The target was a ProQ/FINO family protein from Arsenophonus, possibly a single domain of it: LESPKPLKVGIGKDIRKMIAEKGLDIPNSQISTGLMAYTQTEAYQKSLVEFSSRFNLDGLVDGEVTDKQRERAKKKLDELQASK

The starting binder was a nanobody (VHH) of 125 residues: DVQLVESGGGSVQAGGSLRLSCAASGKTISDFTMGWFRQAPGKEREGVAAGYSGSGSTYYADSVKGRFTVSLDNAENTVYLQMNSLKPEDTALYYCAALPFPPLLGHAPALYFYWGQGTQVTVSS

Here is the predicted structure of the unmutated complex.
């Protein structure tokens, strides 16, 4: 399926707001757990290395991947690959 | 609250076809990205296909492209997976799932908050 793109910093708050607006009964802890699982994937970490922009829930550019964030992602990728 | 019920699973010989259905209730599927996932014994659950009626976008895993088609029927509040040219490696429990966002967040199962019970597809050689 489609590869991940870097997410807007603070997107968890936007997700909780949208879920509340749609009247959906999803616990905040489930949202946080799902986001954590998604952002810890190798695929997501690769997106932080590859893209300069972050994207919001509407698919629009909303923020940037800084050089420090990209370096951290590269380090994380090295750790994920070394442990296997 | 959203409920999803799959149907249409069964046994078929290699090269055959099946059509899976996922009936949704509680909310309209037009508000959701609707995904199909599958899990074979001893393997992790994997994304197969997804559709979002808001943009008309569809997405497929490389292993099923050209063979599987996802479609959404907003009037019937139902999503379908047409599976053609079936192979034994397609044998799995197939799940319908819903994500209350456009598909920008990717298609990982961790972000899908509503799941059906699954329908078994078995493809014999």
């Amino acid at each position: 399926l489609e590869s991940p793109k870097p997410l807007k910093v603070g997107i968890g708050k936007d997700i909780r707001k949208m879920i509340a607006e749609k009247g959906l009964d999803i616990p905040n802890s489930q949202i946080s757990t799902g986001l954590m699982a998604y952002t810890q994937t190798e695929a997501y970490q690769k997106s932080l290395v590859e893209f300069s922009s972050r994207f919001n829930l509407d698919g629009l550019v909303d923020g940037e991947v800084t050089d420090k964030q990209r370096e951290r992602a590269k380090k994380k990728l090295d750790e994920l690959q070394a442990s296997k | 609250d959203v409920q999803l019920v799959e149907s249409g699973g069964g046994s078929v010989q290699a090269g055959g076809s099946l059509r899976l259905s996922c009936a949704a209730s509680g909310k309209t599927i037009s508000d959701f990205t609707m995904g199909w996932f599958r899990q074979a014994p001893g393997k992790e659950r994997e994304g197969v296909a997804a559709g979002y009626s808001g943009s008309g976008s569809t997405y497929y895993a490389d292993s099923v492209k050209g063979r599987f088609t996802v479609s959404l029927d907003n009037a019937e509040n139902t999503v379908y997976l047409q599976m053609n040219s079936l192979k034994p490696e397609d044998t799995a429990l197939y799940y319908c799932a819903a994500l209350p966002f456009p598909p920008l967040l990717g298609h990982a199962p961790a972000l899908y908050f509503y799941w059906g019970q699954g329908t078994q597809v078995t493809v014999s050689s």

The site comprised helical target residues, including Ile15, Met18, Ile19, Gln30, Ile31, Gly34, Leu35 and Tyr38, together with loops at the N terminus, around Leu24 and from Asn56 to Gly59. The nanobody engaged it mainly through CDR3. Numbering runs sequentially along each chain and follows no antibody scheme. All structures and binding outcomes here were computed, and none was measured. Each variant was built from and compared with the working design, the best obtained up to that point.

The first variant carried L111N in CDR3, where the leucine lay against the target's Gly34, Leu35 and Tyr38. It was expected to be a much weaker binder and was set aside. No reliable binding mode emerged, probably because a polar amide is poorly suited to this nonpolar helical surface.

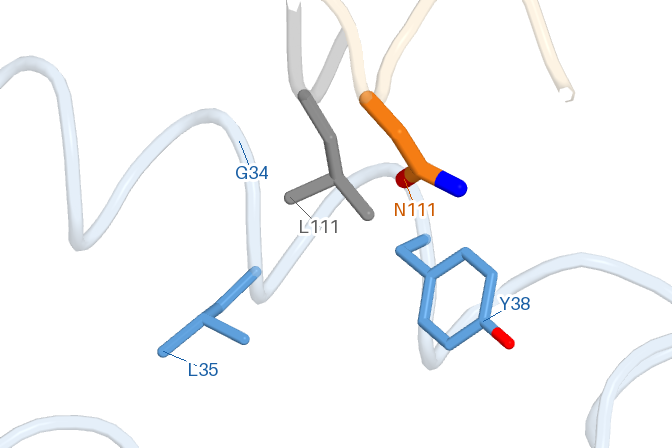
L111N near the target's Gly34, Leu35 and Tyr38, with the old side chain in gray, the new one in orange and target residues in blue. Throughout, dashed lines are the polar contacts of just the one model drawn; the text follows the consensus of the predictions, so the two can differ.

L104V and L105V shortened adjacent CDR3 leucines, the first touching the target's Lys5 and Phe55, the second its Leu7 and Leu57. Predicted affinity was essentially unchanged, and the pair was not adopted. Val104 met the target's Leu57 and Gly59, while Val105 kept Leu7 and hydrogen-bonded through its backbone to Tyr38. Gains and losses may have balanced.

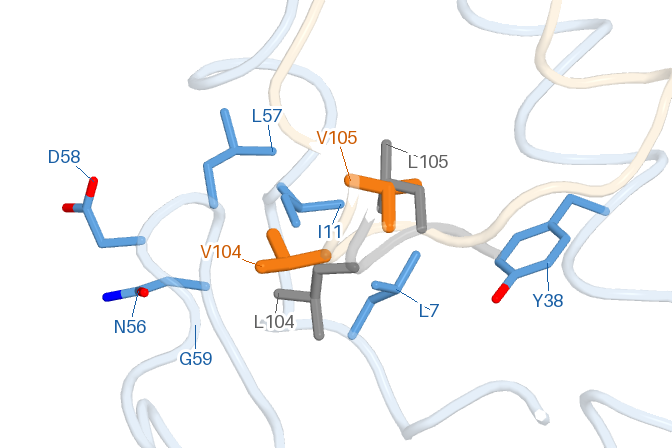
L104V and L105V with the target's Leu7, Tyr38, Leu57 and Gly59.

F113Y added a hydroxyl to the CDR3 ring that rested on the target's Ile26, Gln30 and Ile31. This variant was expected to bind about as well as the working design, which stayed in place. Tyrosine kept the same partners, suggesting that the ring did the work and the hydroxyl added little.

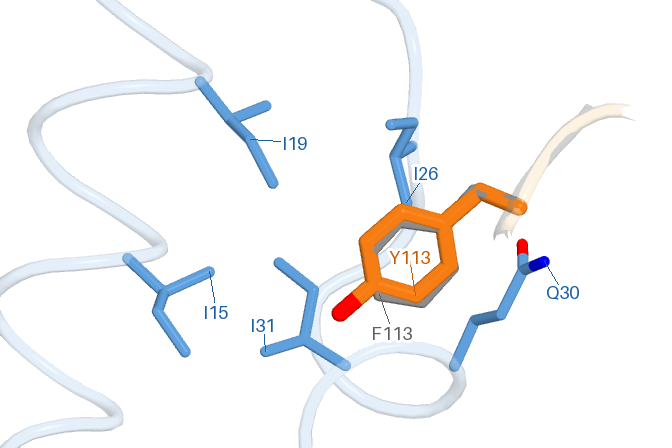
F113Y with the target's Ile26, Gln30 and Ile31.

The next variant combined F101L and A110H in CDR3. Phe101 had contacted the target's Ile15, Met18, Ile19 and Leu57, and Ala110 only its Gly34. Together the mutations were expected to enhance affinity greatly, and both entered the working design. Leu101 retained Ile15 and Met18, while His110 spread over Gly34, Ala37 and Tyr38. The binder's Pro100 and Pro102 also reached the target's Ile19 and Met18, respectively, and its Asp31 backbone hydrogen-bonded to Lys22. A smaller residue at 101 may have let the loop settle while histidine covered more helix, but neither mutation could be credited alone.

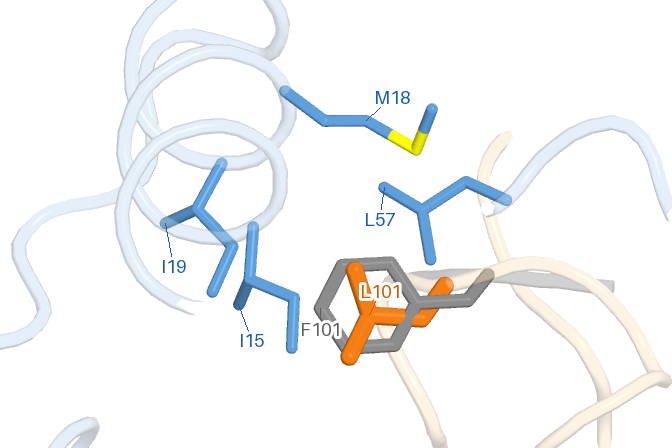
F101L with the target's Ile15, Met18, Ile19 and Leu57.

H110I replaced the imidazole lying over the target's Gly34, Ala37 and Tyr38 with an aliphatic group. A weaker binder was expected, so histidine stayed. Ile110 missed Ala37, and the binder's Leu111 exchanged the target's Leu35 for Tyr38. A flat ring probably fitted this shallow face better than a branched chain.

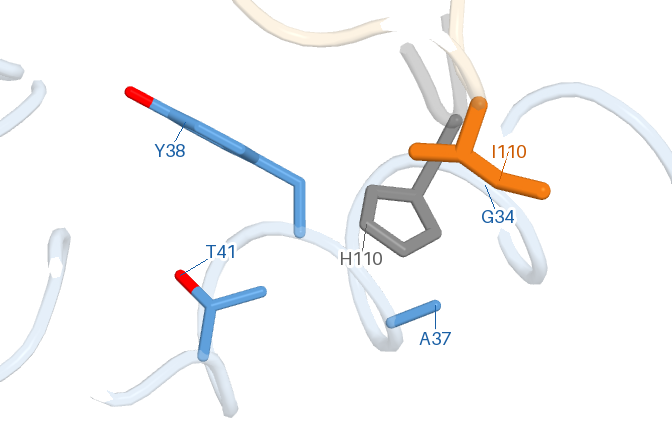
H110I with the target's Gly34, Ala37 and Tyr38.

L101D and L104I altered one leucine touching the target's Ile15 and Met18 and another touching its Lys5 and Leu7. The combination was expected to reduce affinity sharply and was dropped. The complex could not be modelled with confidence. Placing a carboxylate against hydrophobic residues was the likelier cause, although the mutations were not separated.

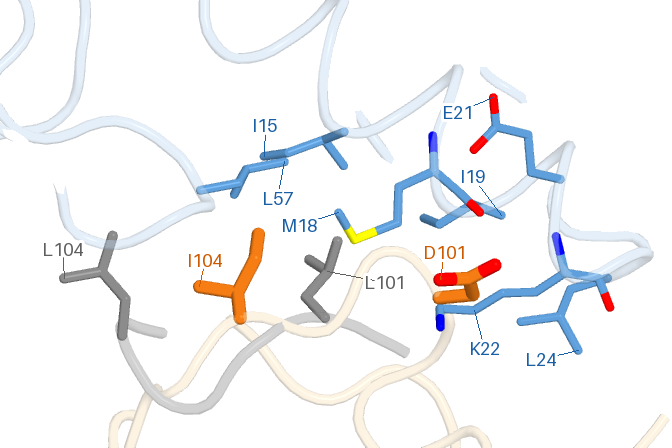
L101D and L104I, laid onto the earlier design's pose, with the target's Ile15, Met18 and Leu57.

In CDR2, Y59Q changed a tyrosine that leaned against the target's Glu2. The variant was expected to be a stronger binder and became the working design. Gln59 preserved the contact and added a hydrogen bond to the Glu2 backbone. Its flexible amide could apparently reach a main-chain partner that the rigid tyrosine had not.

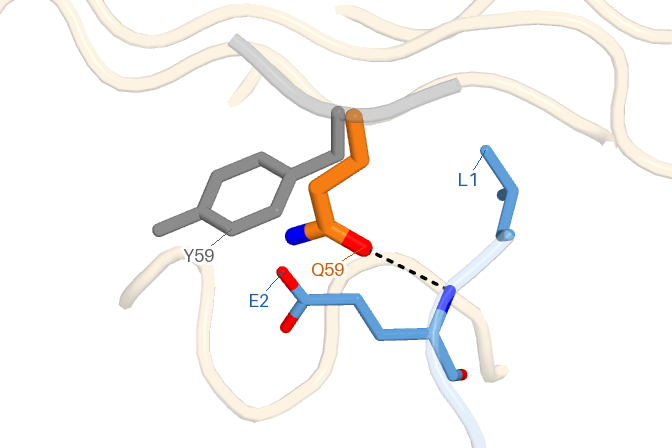
Y59Q with the target's Leu1 and Glu2.

H107F and A108L made two CDR3 residues larger and more hydrophobic. His107 had touched the target's Pro4, and Ala108 its Tyr38. The expected result was a far weaker binder, and neither was kept. Phe107 met the target's Leu1, and Leu108 its Tyr38 and Thr41, but the binder's Gln59 lost its hydrogen bond and His110 left the target's Gly34. The added bulk may have displaced neighboring parts of the interface.

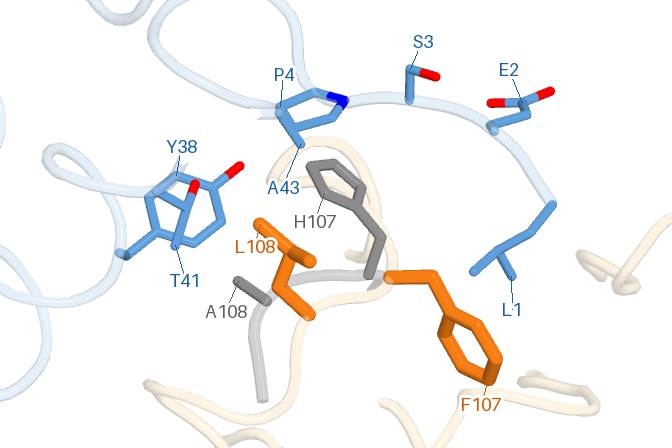
H107F and A108L with the target's Leu1, Pro4, Tyr38 and Thr41.

L104R was then paired with L105I, at leucines contacting the target's Lys5 and Leu7, respectively. These mutations were expected to reduce affinity and were not carried forward. Arg104 shifted to the target's Gly59 without forming a salt bridge, and Ile105 remained on Leu7. The contacts did not reveal which change was responsible.

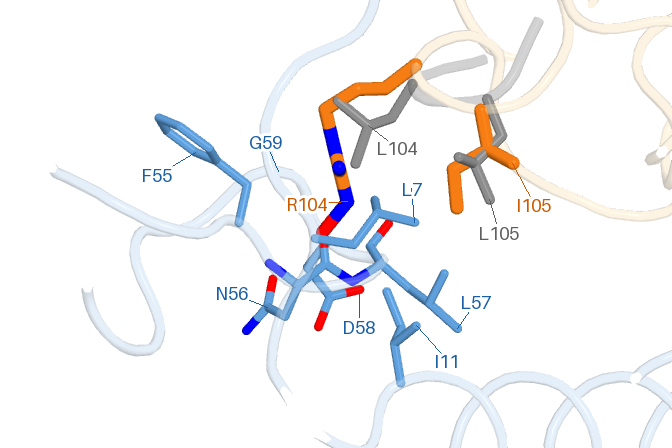
L104R and L105I with the target's Leu7, Leu57 and Gly59.

L111I moved the branch point of the side chain seated on the target's Gly34 and Leu35. Conservative as it was, the mutation was expected to reduce affinity severely, and leucine was retained. Ile111 touched only Gly34. With both asparagine and isoleucine disfavored, the position seemed to need leucine's reach and shape as well as its hydrophobicity.

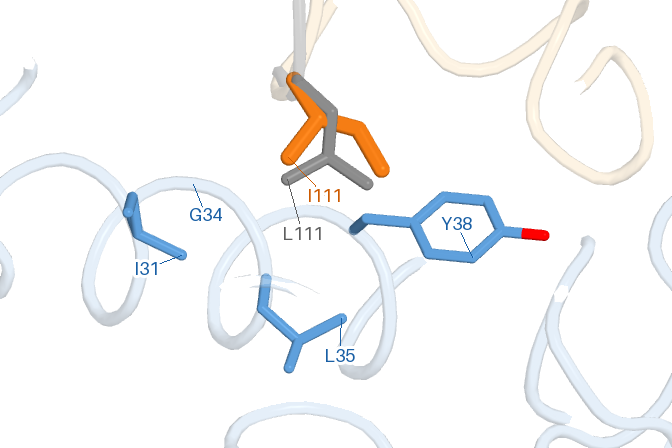
L111I with the target's Gly34, Leu35 and Tyr38.

L101N put an amide of similar size in place of the leucine against the target's Ile15 and Met18. The variant was expected to be a much weaker binder and was discarded. Asn101 lost Ile15, and the binder's Pro102 lost Met18. Even an uncharged polar group appeared costly on this hydrophobic patch.

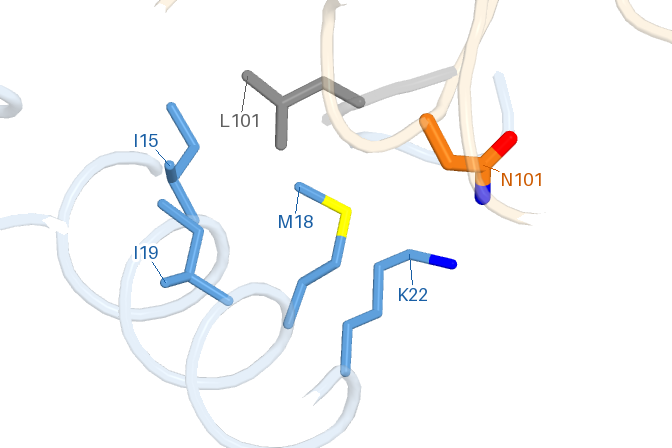
L101N with the target's Ile15, Met18 and Ile19.

L105I was next made by itself, changing the residue that touched the target's Leu7. It was expected to reduce affinity, leaving the working design as it was. Ile105 contacted the target's Tyr38 instead, and the binder's Pro102 parted from Leu57, suggesting a shift in the loop. This mutation could therefore have accounted for the decline seen when it accompanied L104R.

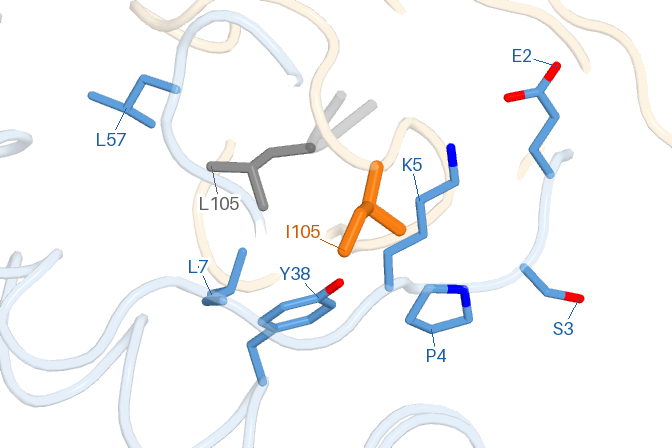
L105I with the target's Leu7, Tyr38 and Leu57.

With L101I, the leucine on the target's Ile15 and Met18 gave way to its isomer. A much weaker binder was expected, and the mutation was rejected. Ile101 kept both partners, although the binder's Pro102 lost the target's Leu57. The contacts hardly explained so large an effect, but branching next to the backbone may have strained a loop flanked here by prolines.

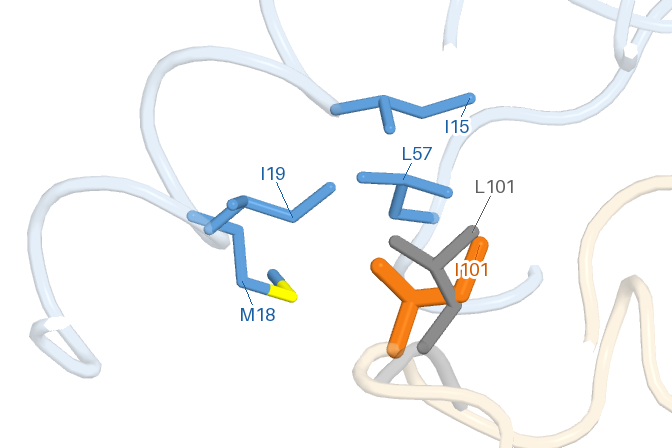
L101I with the target's Ile15, Met18 and Leu57.

L101V and L104I introduced β-branched residues where leucines had touched the target's Ile15 and Met18, and its Lys5, respectively. The pair was expected to reduce affinity and was not retained. Val101 held the same partners and Ile104 moved to the target's Phe55 and Leu57, while the binder's Pro100 lost Leu24. This was consistent with a penalty for β-branching at 101, though the mutation at 104 may also have contributed.

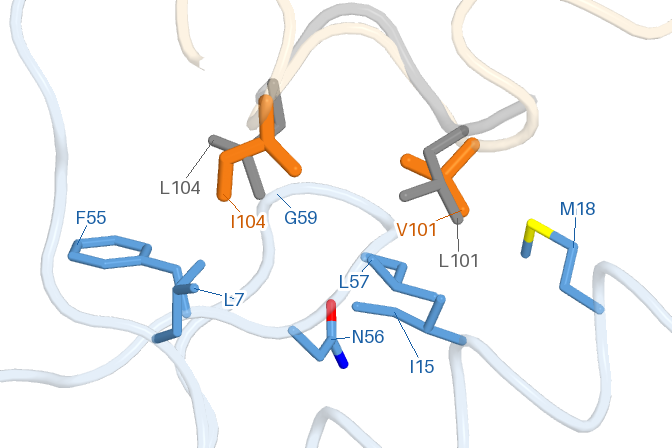
L101V and L104I with the target's Ile15, Met18, Phe55 and Leu57.

Another variant joined P102T to F113L. Pro102 had lain against the target's Met18 and Leu57, and Phe113 against its Ile26, Gln30 and Ile31. It was expected to be a far weaker binder and went no further. Thr102 hydrogen-bonded to the Leu57 backbone but lost Met18. Leu113 touched the target's Ile19 and Ile26 and bonded through its backbone to Gln30, but lost Ile31. The new hydrogen bonds presumably could not offset the loss of proline's rigidity, the aromatic surface, or both.

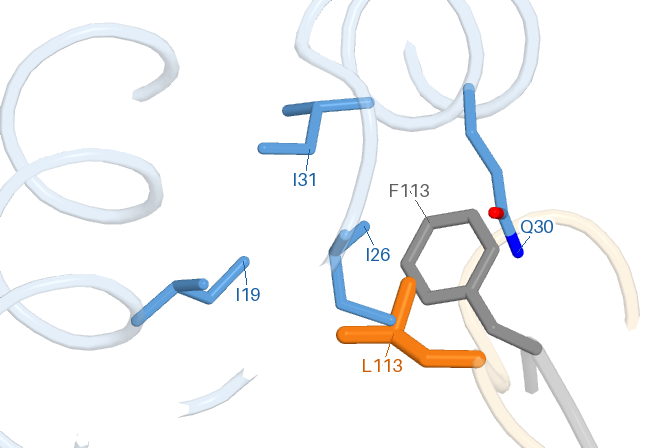
F113L with the target's Ile19, Ile26, Gln30 and Ile31.

P100V replaced the CDR3 proline resting on the target's Ile19 and Leu24. The mutation was expected to reduce affinity greatly, so proline remained. Val100 kept both contacts and added the target's Lys22, but the backbone hydrogen bond from the binder's Asp31 to that lysine disappeared. Proline probably mattered for loop geometry as much as for packing.

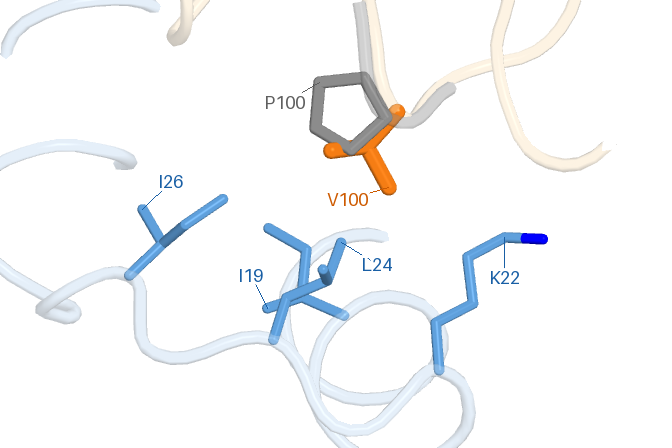
P100V with the target's Ile19, Lys22 and Leu24.

L104H placed an imidazole where leucine had touched the target's Lys5. This mutation was expected to enhance affinity and was taken into the working design. His104 lay against the target's Leu57 and Gly59 and hydrogen-bonded to the backbone of both. Those bonds to an exposed loop apparently outweighed the contacts that the binder's Leu101 and Leu105 gave up with the target's Met18 and Leu7.

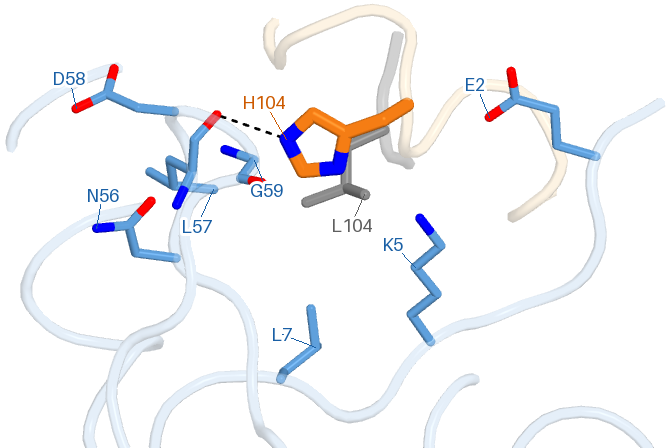
L104H with the target's Lys5, Leu57 and Gly59.

L105I was revisited in this background, where Leu105 only grazed the target's Leu7, Tyr38 and Leu57. The variant was expected to be a much weaker binder and was set aside. Ile105 made fuller contact with Leu7 and Leu57, and its backbone hydrogen-bonded to Tyr38. However, the binder's Tyr60 and His107 lost hydrogen bonds to the backbone of the target's Leu1 and Glu2, although Gln59 gained a bond to Glu2. Closer local packing seemed to come at the expense of the hold on the N terminus.

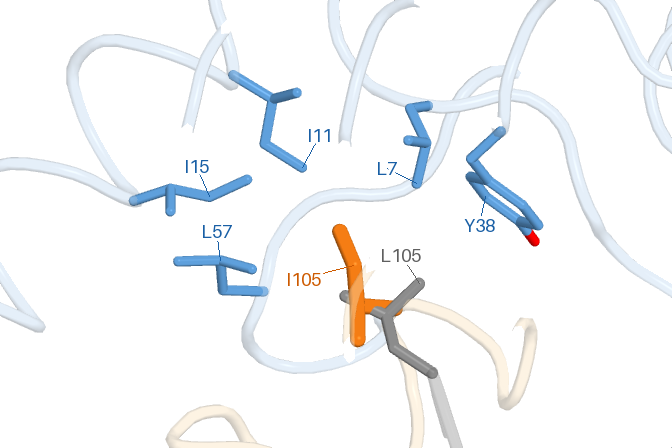
L105I with the target's Leu7, Tyr38 and Leu57.

L105V and F113R changed that same lightly engaged leucine and the ring on the target's Ile26, Gln30 and Ile31. They were expected to reduce affinity drastically and were not adopted. No dependable placement of the binder was found. Because Val105 had been tolerated in an earlier pair, the charge of Arg113 against the target's isoleucines was the more plausible cause, though it was not tested alone.

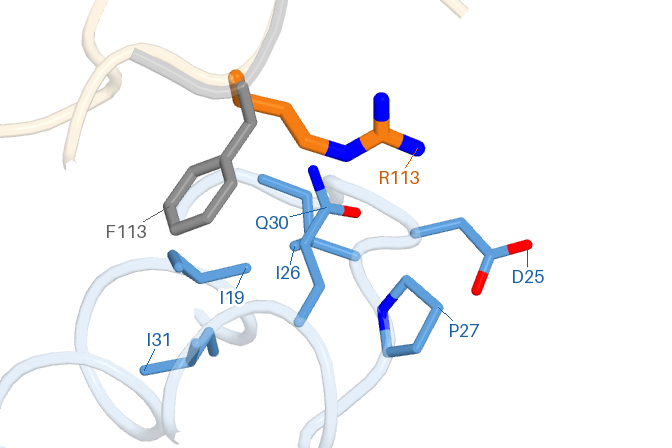
F113R with the target's Ile26, Gln30 and Ile31.

The best design overall carried Y59Q, F101L, L104H and A110H. It had a confidently modelled interface and was expected to be a much stronger binder than the starting nanobody: DVQLVESGGGSVQAGGSLRLSCAASGKTISDFTMGWFRQAPGKEREGVAAGYSGSGSTQYADSVKGRFTVSLDNAENTVYLQMNSLKPEDTALYYCAALPLPPHLGHAPHLYFYWGQGTQVTVSS

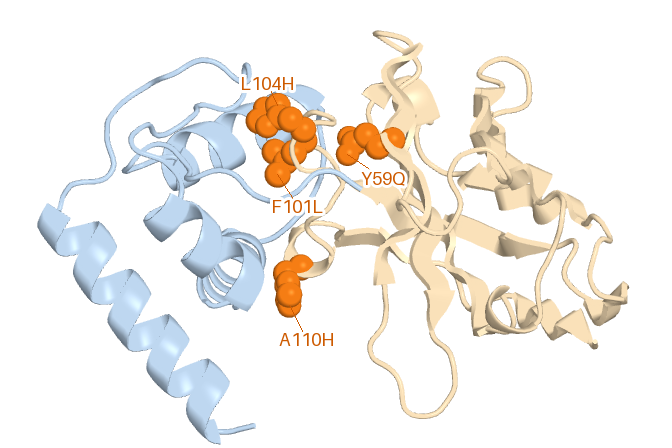
The whole final complex, with the target in pale blue, the binder in pale orange and side chains that differ from the start as orange spheres.

Against this target, the predictions favored a closely fitted hydrophobic center supplied by CDR3. That meant leucine at binder position 101 against the target's Ile15, leucine at 111 against its Gly34 and Leu35, and phenylalanine or tyrosine at 113 over its Ile26, Gln30 and Ile31. Proline was preferred at 100 and perhaps at 102, and histidine at 110 suited the helical face around the target's Ala37 and Tyr38. At the edges, the predictions favored polar side chains able to hydrogen-bond to the target's backbone: Gln59 to Glu2, and His104 to Leu57 and Gly59.

They disfavored polar residues at binder positions 101 and 111, and isoleucine in place of leucine at 101, 105 or 111. Paired mutations also cautioned against a charge at 113 and against added bulk at 107 and 108. Additional contacts at one position were expected to help only when the rest of the interface stayed well seated.